The target is a SnoaL-like domain-containing protein.

Target sequence: MTTTATPLSVVVDYVNAVAEGDLDTIVAAFAEDATWAYPGDLPLSRVWRGRDAIINDFLGGAGALFAPGGTPQVALVNAFASGEQVLAEWTSTGITVNGHQYDNRCAGIFTVRDGKIVSVREYADTQHVERTLFG

Starting minibinder: MKYIIVKIRFKYKDKYFFFYFFFKKDGSEEELKRAVRSLVKNFLKFFFNDDDEDVLENFEVEIVKEN

Predicted starting complex, target first:
């Protein structure tokens, strides 16, 4: 029985791993059947199902739309937990492959079970995403 | 779980794109090629609404980490 991994710590560690490019921690963070729901009506705006799709198709794909090296700069702003759920806020900045300045403030409601993220519902300025990543 | 992390580089419409992709370690080289091809195909379909066969035959793969 472990008491060292709280829902809050799981999500904070995940967001910081993204910020640091810690791929081992990113891969380990998700349950195999996790889901990530991206908001809006964009190419990104779907429910990404399964750890492999979340990491490779969603995170990898979105990251590839940025230059140089594909991944935007992420910084945790705040997080708080209620039971198995954690709300996290983060910023995401970068230059897109189309040459646009991307600068978004994002939030996600994470559900954590058995030390793993099992679902995420993300919220962000999707108008900004459209104009910078897809415009 | 056993996996590798690969960096994929390809050129599409005069721009270079880079992915980091994790892949199960017990897969064959042929399985890796199919997985990478599928990843790049999905990327072009999802984000560019395109299917470019030249890109699918001309990507570069580098193993950057083994677990």
């Amino acid at each position: 029985m472990t008491t060292t991994a709280t829902p809050l710590s799981v999500v904070v560690d995940y967001v910081n791993a993204v910020a640091e490019g810690d791929l081992d921690t990113i891969v380990a963070a998700f349950a195999e059947d996790a889901t990530w729901a991206y908001p809006g009506d964009l190419p990104l705006s779907r429910v990404w199902r399964g750890r492999d799709a979340i990491i490779n198709d969603f995170l990898g794909g979105a990251g590839a739309l940025f230059a140089p090296g594909g991944t935007p700069q992420v910084a945790l702003v705040n997080a708080f937990a209620s039971g198995e759920q954690v709300l996290a806020e983060w910023t995401s900045t970068g230059i897109t492959v189309n040459g646009h300045q991307y600068d978004n403030r994002c939030a996600g409601i994470f559900t954590v079970r058995d030390g793993k993220i099992v679902s995420v519902r993300e919220y962000a300025d999707t108008q900004h995403v459209e104009r910078t990543l897809f415009g | 779980m056993k996996y590798i992390i690969v960096k994929i580089r390809f050129k599409y419409k005069d721009k270079y794109f880079f992915f980091y992709f994790f892949f199960k370690k017990d897969g064959s080289e042929e399985e890796l090629k199919r997985a990478v091809r599928s990843l790049v195909k999905n990327f072009l379909k999802f984000f560019f609404n395109d299917d470019d066969e030249d890109v699918l035959e001309n990507f570069e793969v580098e193993i950057v980490k083994e677990n």

All structures and binding effects described here were computed, and none were measured.

The first mutant, F22I, was predicted to bind about as well as the starting design, which remained the reference (the best design so far). On the binder's second strand, Phe22 lay against target Val27, Asp52, Ile55 and Asn56, with a hydrogen bond from its backbone to Asn56. The smaller Ile kept that bond and the hydrophobic contacts with Val27 and Ile55, which was apparently enough.

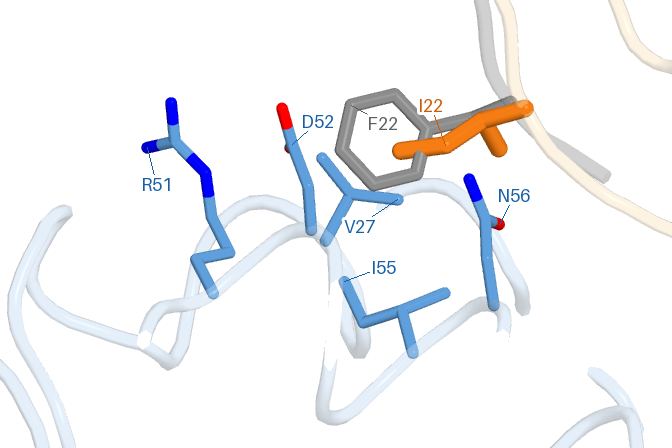
F22I with target Val27, Arg51, Asp52, Ile55 and Asn56, showing the old side chain in gray, the new one in orange and target residues in blue. Dashes in these pictures mark polar contacts in a single prediction; only those that persist from model to model count as bonds in the text.

F18K left predicted binding essentially unchanged and was not kept. Phe and Lys at this second-strand position both only grazed target Ala64, so there was probably little packing to lose.

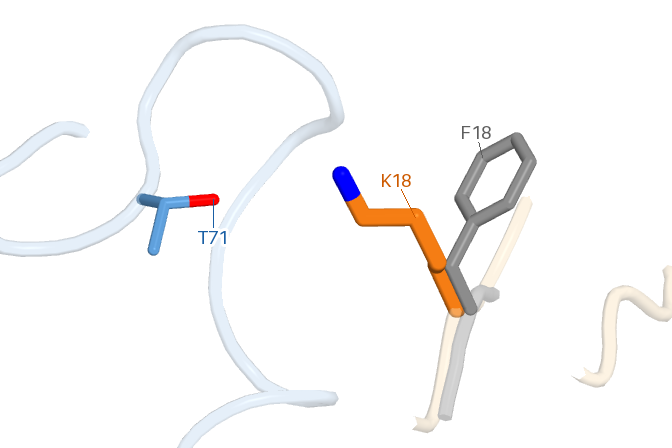
F18K near target Thr71.

Y3I/F47H was predicted to weaken binding greatly. On the binder's first strand, Tyr3 had hydrogen-bonded to target Asp24 and touched Val27, while Phe47 on its first helix sat among target Pro43, Leu44, Gly61, Leu65 and Phe134. The mutant could not be placed reliably, so its contacts were unknown. A polar His plausibly suited that greasy patch poorly, but losing Tyr3 may also have mattered.

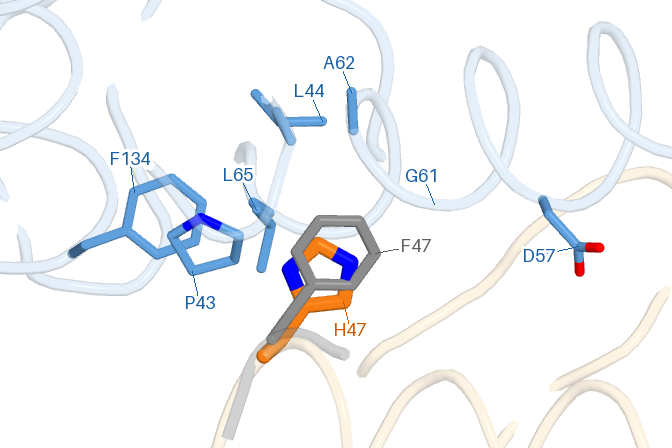
F47H overlaid on the reference pose, with target Pro43, Leu44, Gly61, Leu65 and Phe134.

K7Q/F46N was predicted to strengthen binding and became the reference. Position 7, on the first strand, had no lasting target contact as either Lys or Gln. On the first helix, Phe46 had rested against target Arg46 and Trp48. Asn kept the Trp48 contact and hydrogen-bonded to Arg46 through both backbone and side chain, although binder Tyr3 lost its bond to target Asp24. A polar partner for the arginine was a likely explanation, but neither mutation was tried alone.

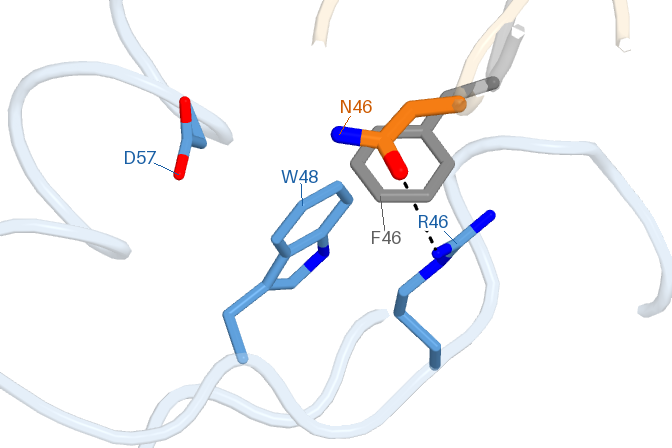
F46N beside target Arg46, Trp48 and Asp57.

With Y3W/F17M, predicted binding hardly moved, and the reference stood. Trp3 only brushed target Val27, where Tyr had made fuller contact. On the second strand, Met17 leaned on target Val97 as Phe had, suggesting that another hydrophobic side chain could do that job.

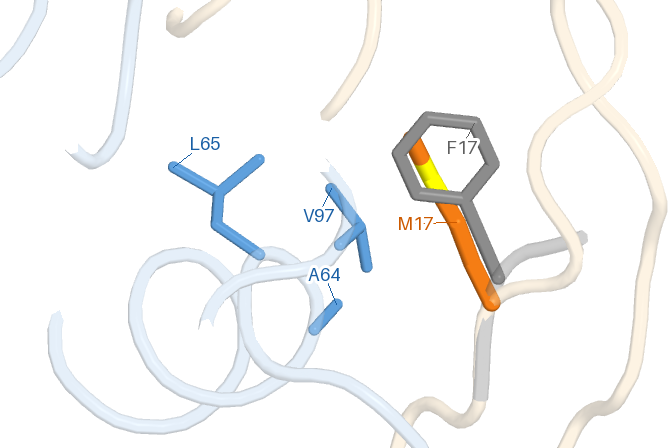
F17M with target Ala64, Leu65 and Val97.

The second-strand mutant Y16W/F19W was predicted to bind worse. Position 16 scarcely reached target Val97 with either ring. Trp19 retained Phe's contacts with target Gly60, Gly61 and Ala64 and added a hydrogen bond to the backbone of target Asn56. These contacts did not explain the loss, and an extra hydrogen bond was evidently no guarantee of improvement.

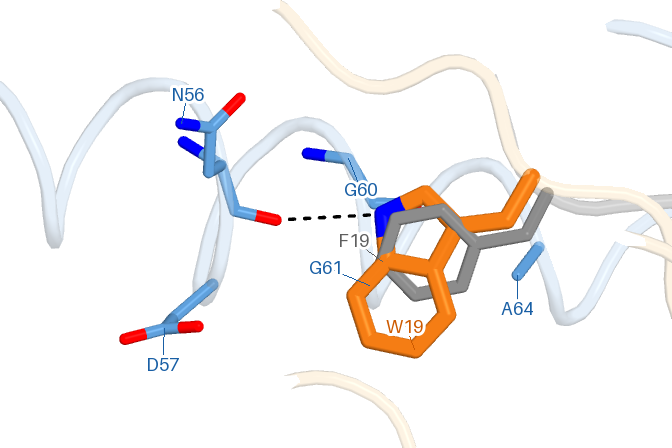
F19W with target Asn56, Asp57, Gly60, Gly61 and Ala64.

K2Q/K15Y was predicted to destabilize the complex. Position 2, in the binder's N-terminal loop, had no persistent partner before or after. On the second strand, Tyr15 hydrogen-bonded to target Asn98 just as Lys had, and also met Val97. Binder Phe18 lost contact with target Pro68. Removing two positive charges might have been unfavorable against an acidic target, but the cause remained unclear.

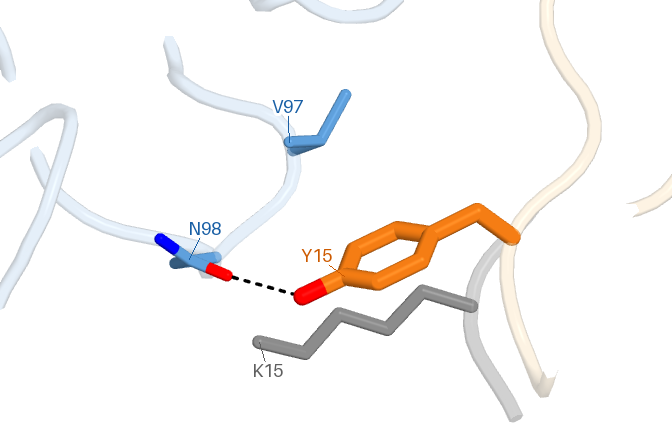
K15Y beside target Val97 and Asn98.

F22D was predicted to diminish binding. In this reference, Phe22 covered target Leu23, Val27 and Ile55 and made its backbone hydrogen bond to Asn56. Of those, Asp retained only Leu23, and it brought a negative charge close to target Asp24. Lost hydrophobic packing, the missing bond and charge repulsion could all have contributed.

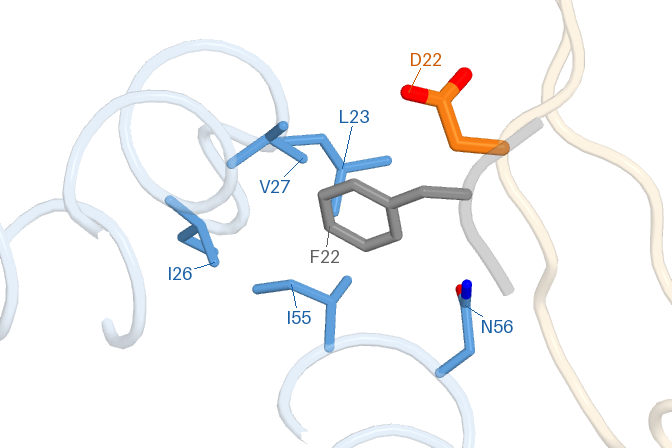
F22D with target Leu23, Ile26, Val27, Ile55 and Asn56.

The F47W mutant was predicted to bind worse than the reference. Like Phe, Trp at this helix position contacted target Leu44, Gly61, Leu65 and Phe134, but it traded Trp48 for Ala62. The patch was still occupied, so perhaps the larger indole, with its polar NH, matched it less well than a phenyl ring.

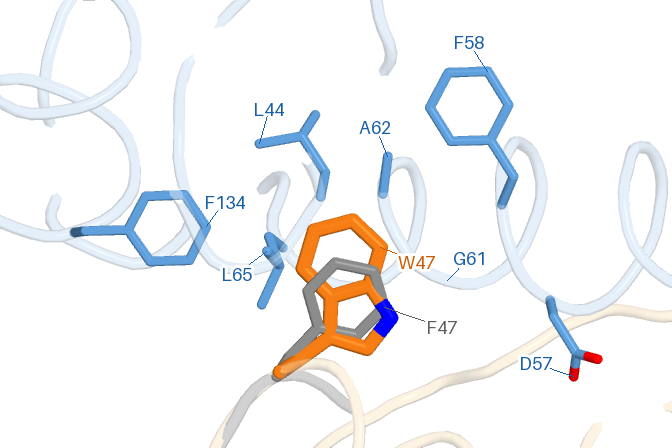
F47W among target Leu44, Gly61, Ala62, Leu65 and Phe134.

F18Y made no appreciable difference to predicted binding and was set aside. Either ring rested on target Pro68, and the added hydroxyl found no hydrogen-bond partner on the target.

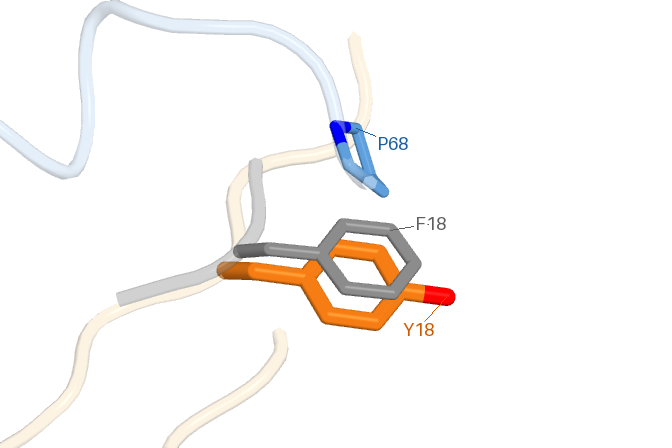
F18Y next to target Pro68.

Back at position 22, F22W was predicted to weaken binding. Trp held on to target Val27 and the backbone bond to Asn56, but lost Leu23 and Ile55, and binder Tyr3 came away from target Val27. Hydrophobicity alone seemed insufficient here, with the bulkier ring probably unable to settle into the same space.

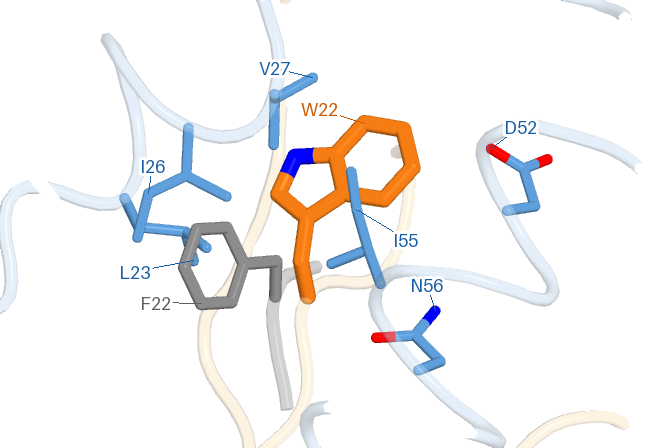
F22W with target Leu23, Val27, Ile55 and Asn56.

F22I, now on the K7Q/F46N background, was predicted to boost binding and was carried forward. Ile preserved Phe's contacts with target Leu23, Val27 and Ile55, along with the backbone bond to Asn56. Elsewhere, binder Asn42 gained a hydrogen bond to target Asp57, and binder Phe47 reached target Ala62. The compact, strand-friendly Ile may have let this version of the binder seat better. Since the same mutation had been neutral in the starting design, its benefit appeared to depend on the background.

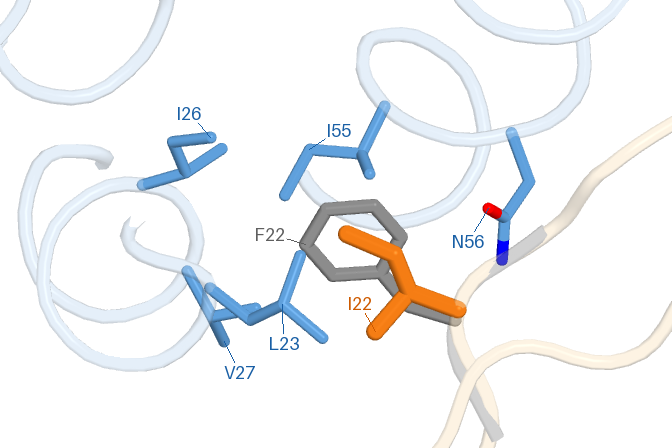
F22I with target Leu23, Ile26, Val27, Ile55 and Asn56.

F17E was predicted to destabilize the complex severely. Phe17 had lain against target Val97, and with Glu no trustworthy bound arrangement emerged. Met had been tolerated here alongside Y3W, so the likely problem was putting a charge against a nonpolar surface, more than losing the ring.

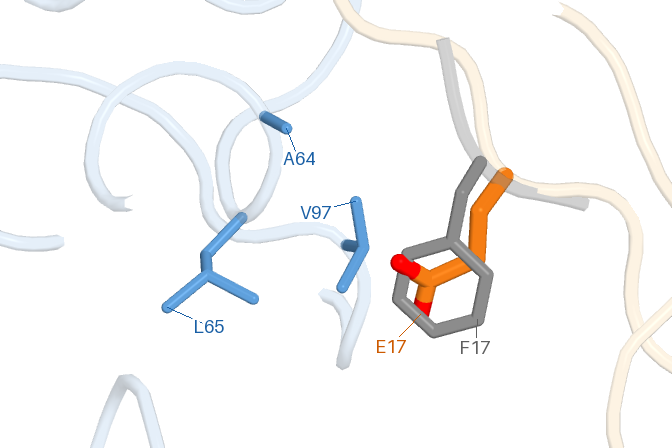
F17E with target Ala64, Leu65 and Val97.

The M1G mutant was predicted to bind better and took over as the reference. At the binder's N-terminus, both Met and Gly made only glancing contact with target Asp24, so the contacts offered no explanation for the gain.

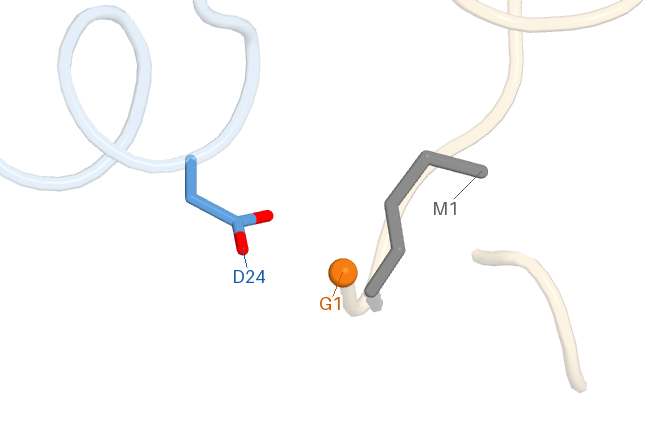
M1G near target Asp24.

For E57K, predicted binding stayed about level, and Glu was retained. Neither side chain at this second-helix position engaged the target consistently, which probably explained why even a charge reversal mattered so little.

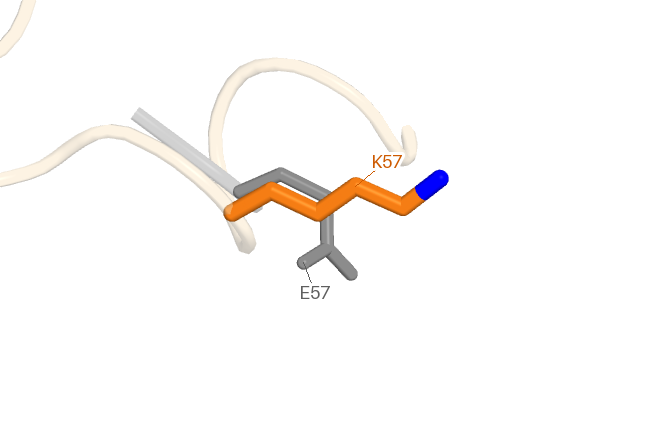
E57K, with no target residue close enough to draw.

Y20N was predicted to stabilize the complex and joined the reference. On the second strand, Tyr and Asn alike only skimmed target Gly60. The large ring was apparently dispensable, though the contacts did not reveal why a small amide was preferred.

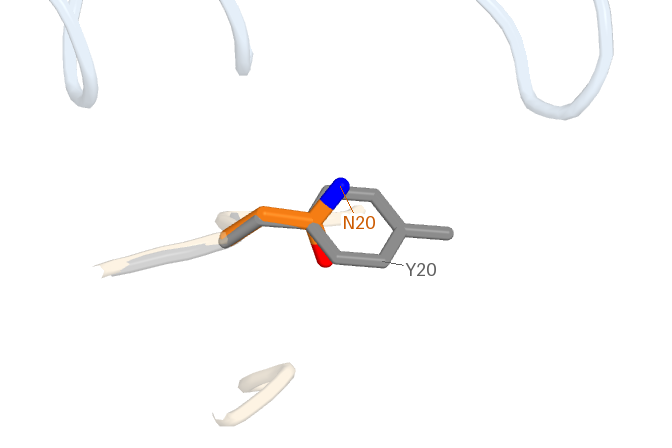
Y20N, with no target residue within drawing range.

I22D/K65Q was predicted to bind far worse. Asp22 still touched target Leu23 but gave up Val27, Ile55 and the backbone bond to Asn56, and neighboring binder Phe21 also lost Asn56. Position 65, on the third strand, had no stable target contact in either form. The resemblance to F22D made Asp22 the main suspect, although K65Q could have added to the damage.

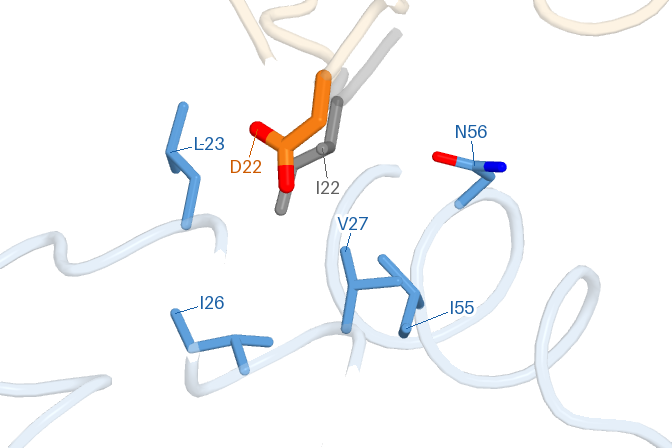
I22D with target Leu23, Ile26, Val27, Ile55 and Asn56.

I5L/V36S was predicted to strengthen binding, and both mutations were kept. On the first strand, Leu5 contacted target Leu23 as Ile had, while position 36 on the first helix had no regular target partner as Val or Ser. The differences appeared elsewhere: binder Phe18 shifted from target Pro68 to Gly69, and binder Asn20 formed hydrogen bonds to the backbone of target Gly69 and Gly70. Closer engagement of that loop may have produced the gain, but it could not be assigned to either mutation.

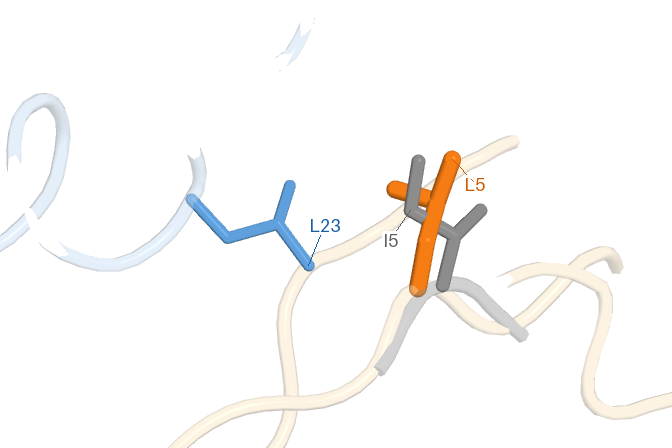
I5L beside target Leu23.

L5R was predicted to neither boost nor diminish binding appreciably, so Leu stayed. Arg also lay against target Leu23, presumably using the aliphatic part of its side chain in place of Leu.

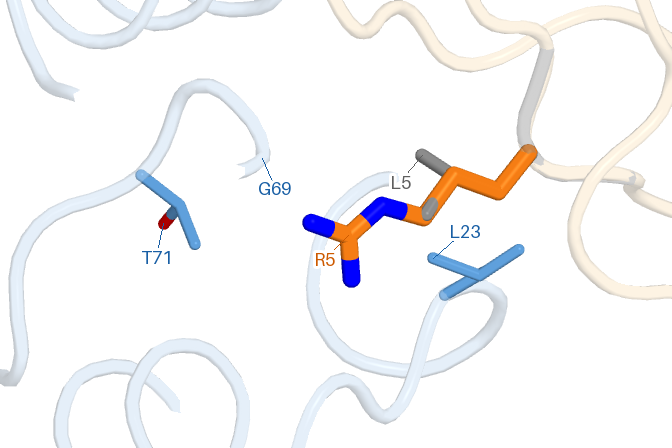
L5R with target Leu23, Gly69 and Thr71.

The best design overall carried M1G/I5L/K7Q/Y20N/F22I/V36S/F46N. It was predicted to bind far better than the starting design, with a confidently modelled interface.

Final sequence: GKYILVQIRFKYKDKYFFFNFIFKKDGSEEELKRASRSLVKNFLKNFFNDDDEDVLENFEVEIVKEN

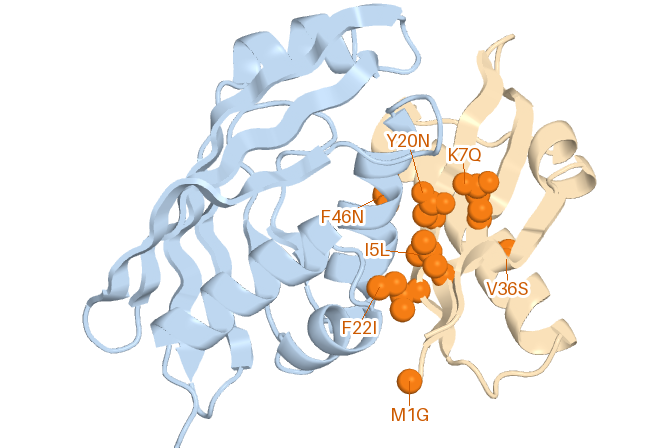
The final complex, with the target in pale blue, the binder in pale orange and side chains that differ from the start as orange spheres.

Taken together, the predictions favored a binder whose second strand and first helix presented well-fitted hydrophobic side chains. On the strand, position 22 did best as Ile, covering target Leu23, Ile26, Val27 and Ile55 while its backbone bonded to Asn56. Binder Tyr3 and Leu5 helped cover the same patch, with Arg also tolerated at position 5. Position 17 called for a nonpolar residue against target Val97, and binder Phe19 lay over target Gly60, Gly61 and Ala64. On the helix, Phe was preferred at position 47 for the patch around target Leu44, Leu65 and Phe134, with binder Phe43 and Phe48 also meeting Leu65.

Around those hydrophobic contacts, the favored design used small amides: binder Asn46 bonded to target Arg46, Asn42 to target Asp57, and Asn20 to the target backbone at Gly69 and Gly70. Gly was also preferred over Met at the binder's N-terminus, for no evident reason. The predictions argued against acidic residues at binder positions 17 and 22, and against enlarging position 22 or 47 to Trp. They also disfavored Y3I/F47H, Y16W/F19W and K2Q/K15Y, though only as pairs.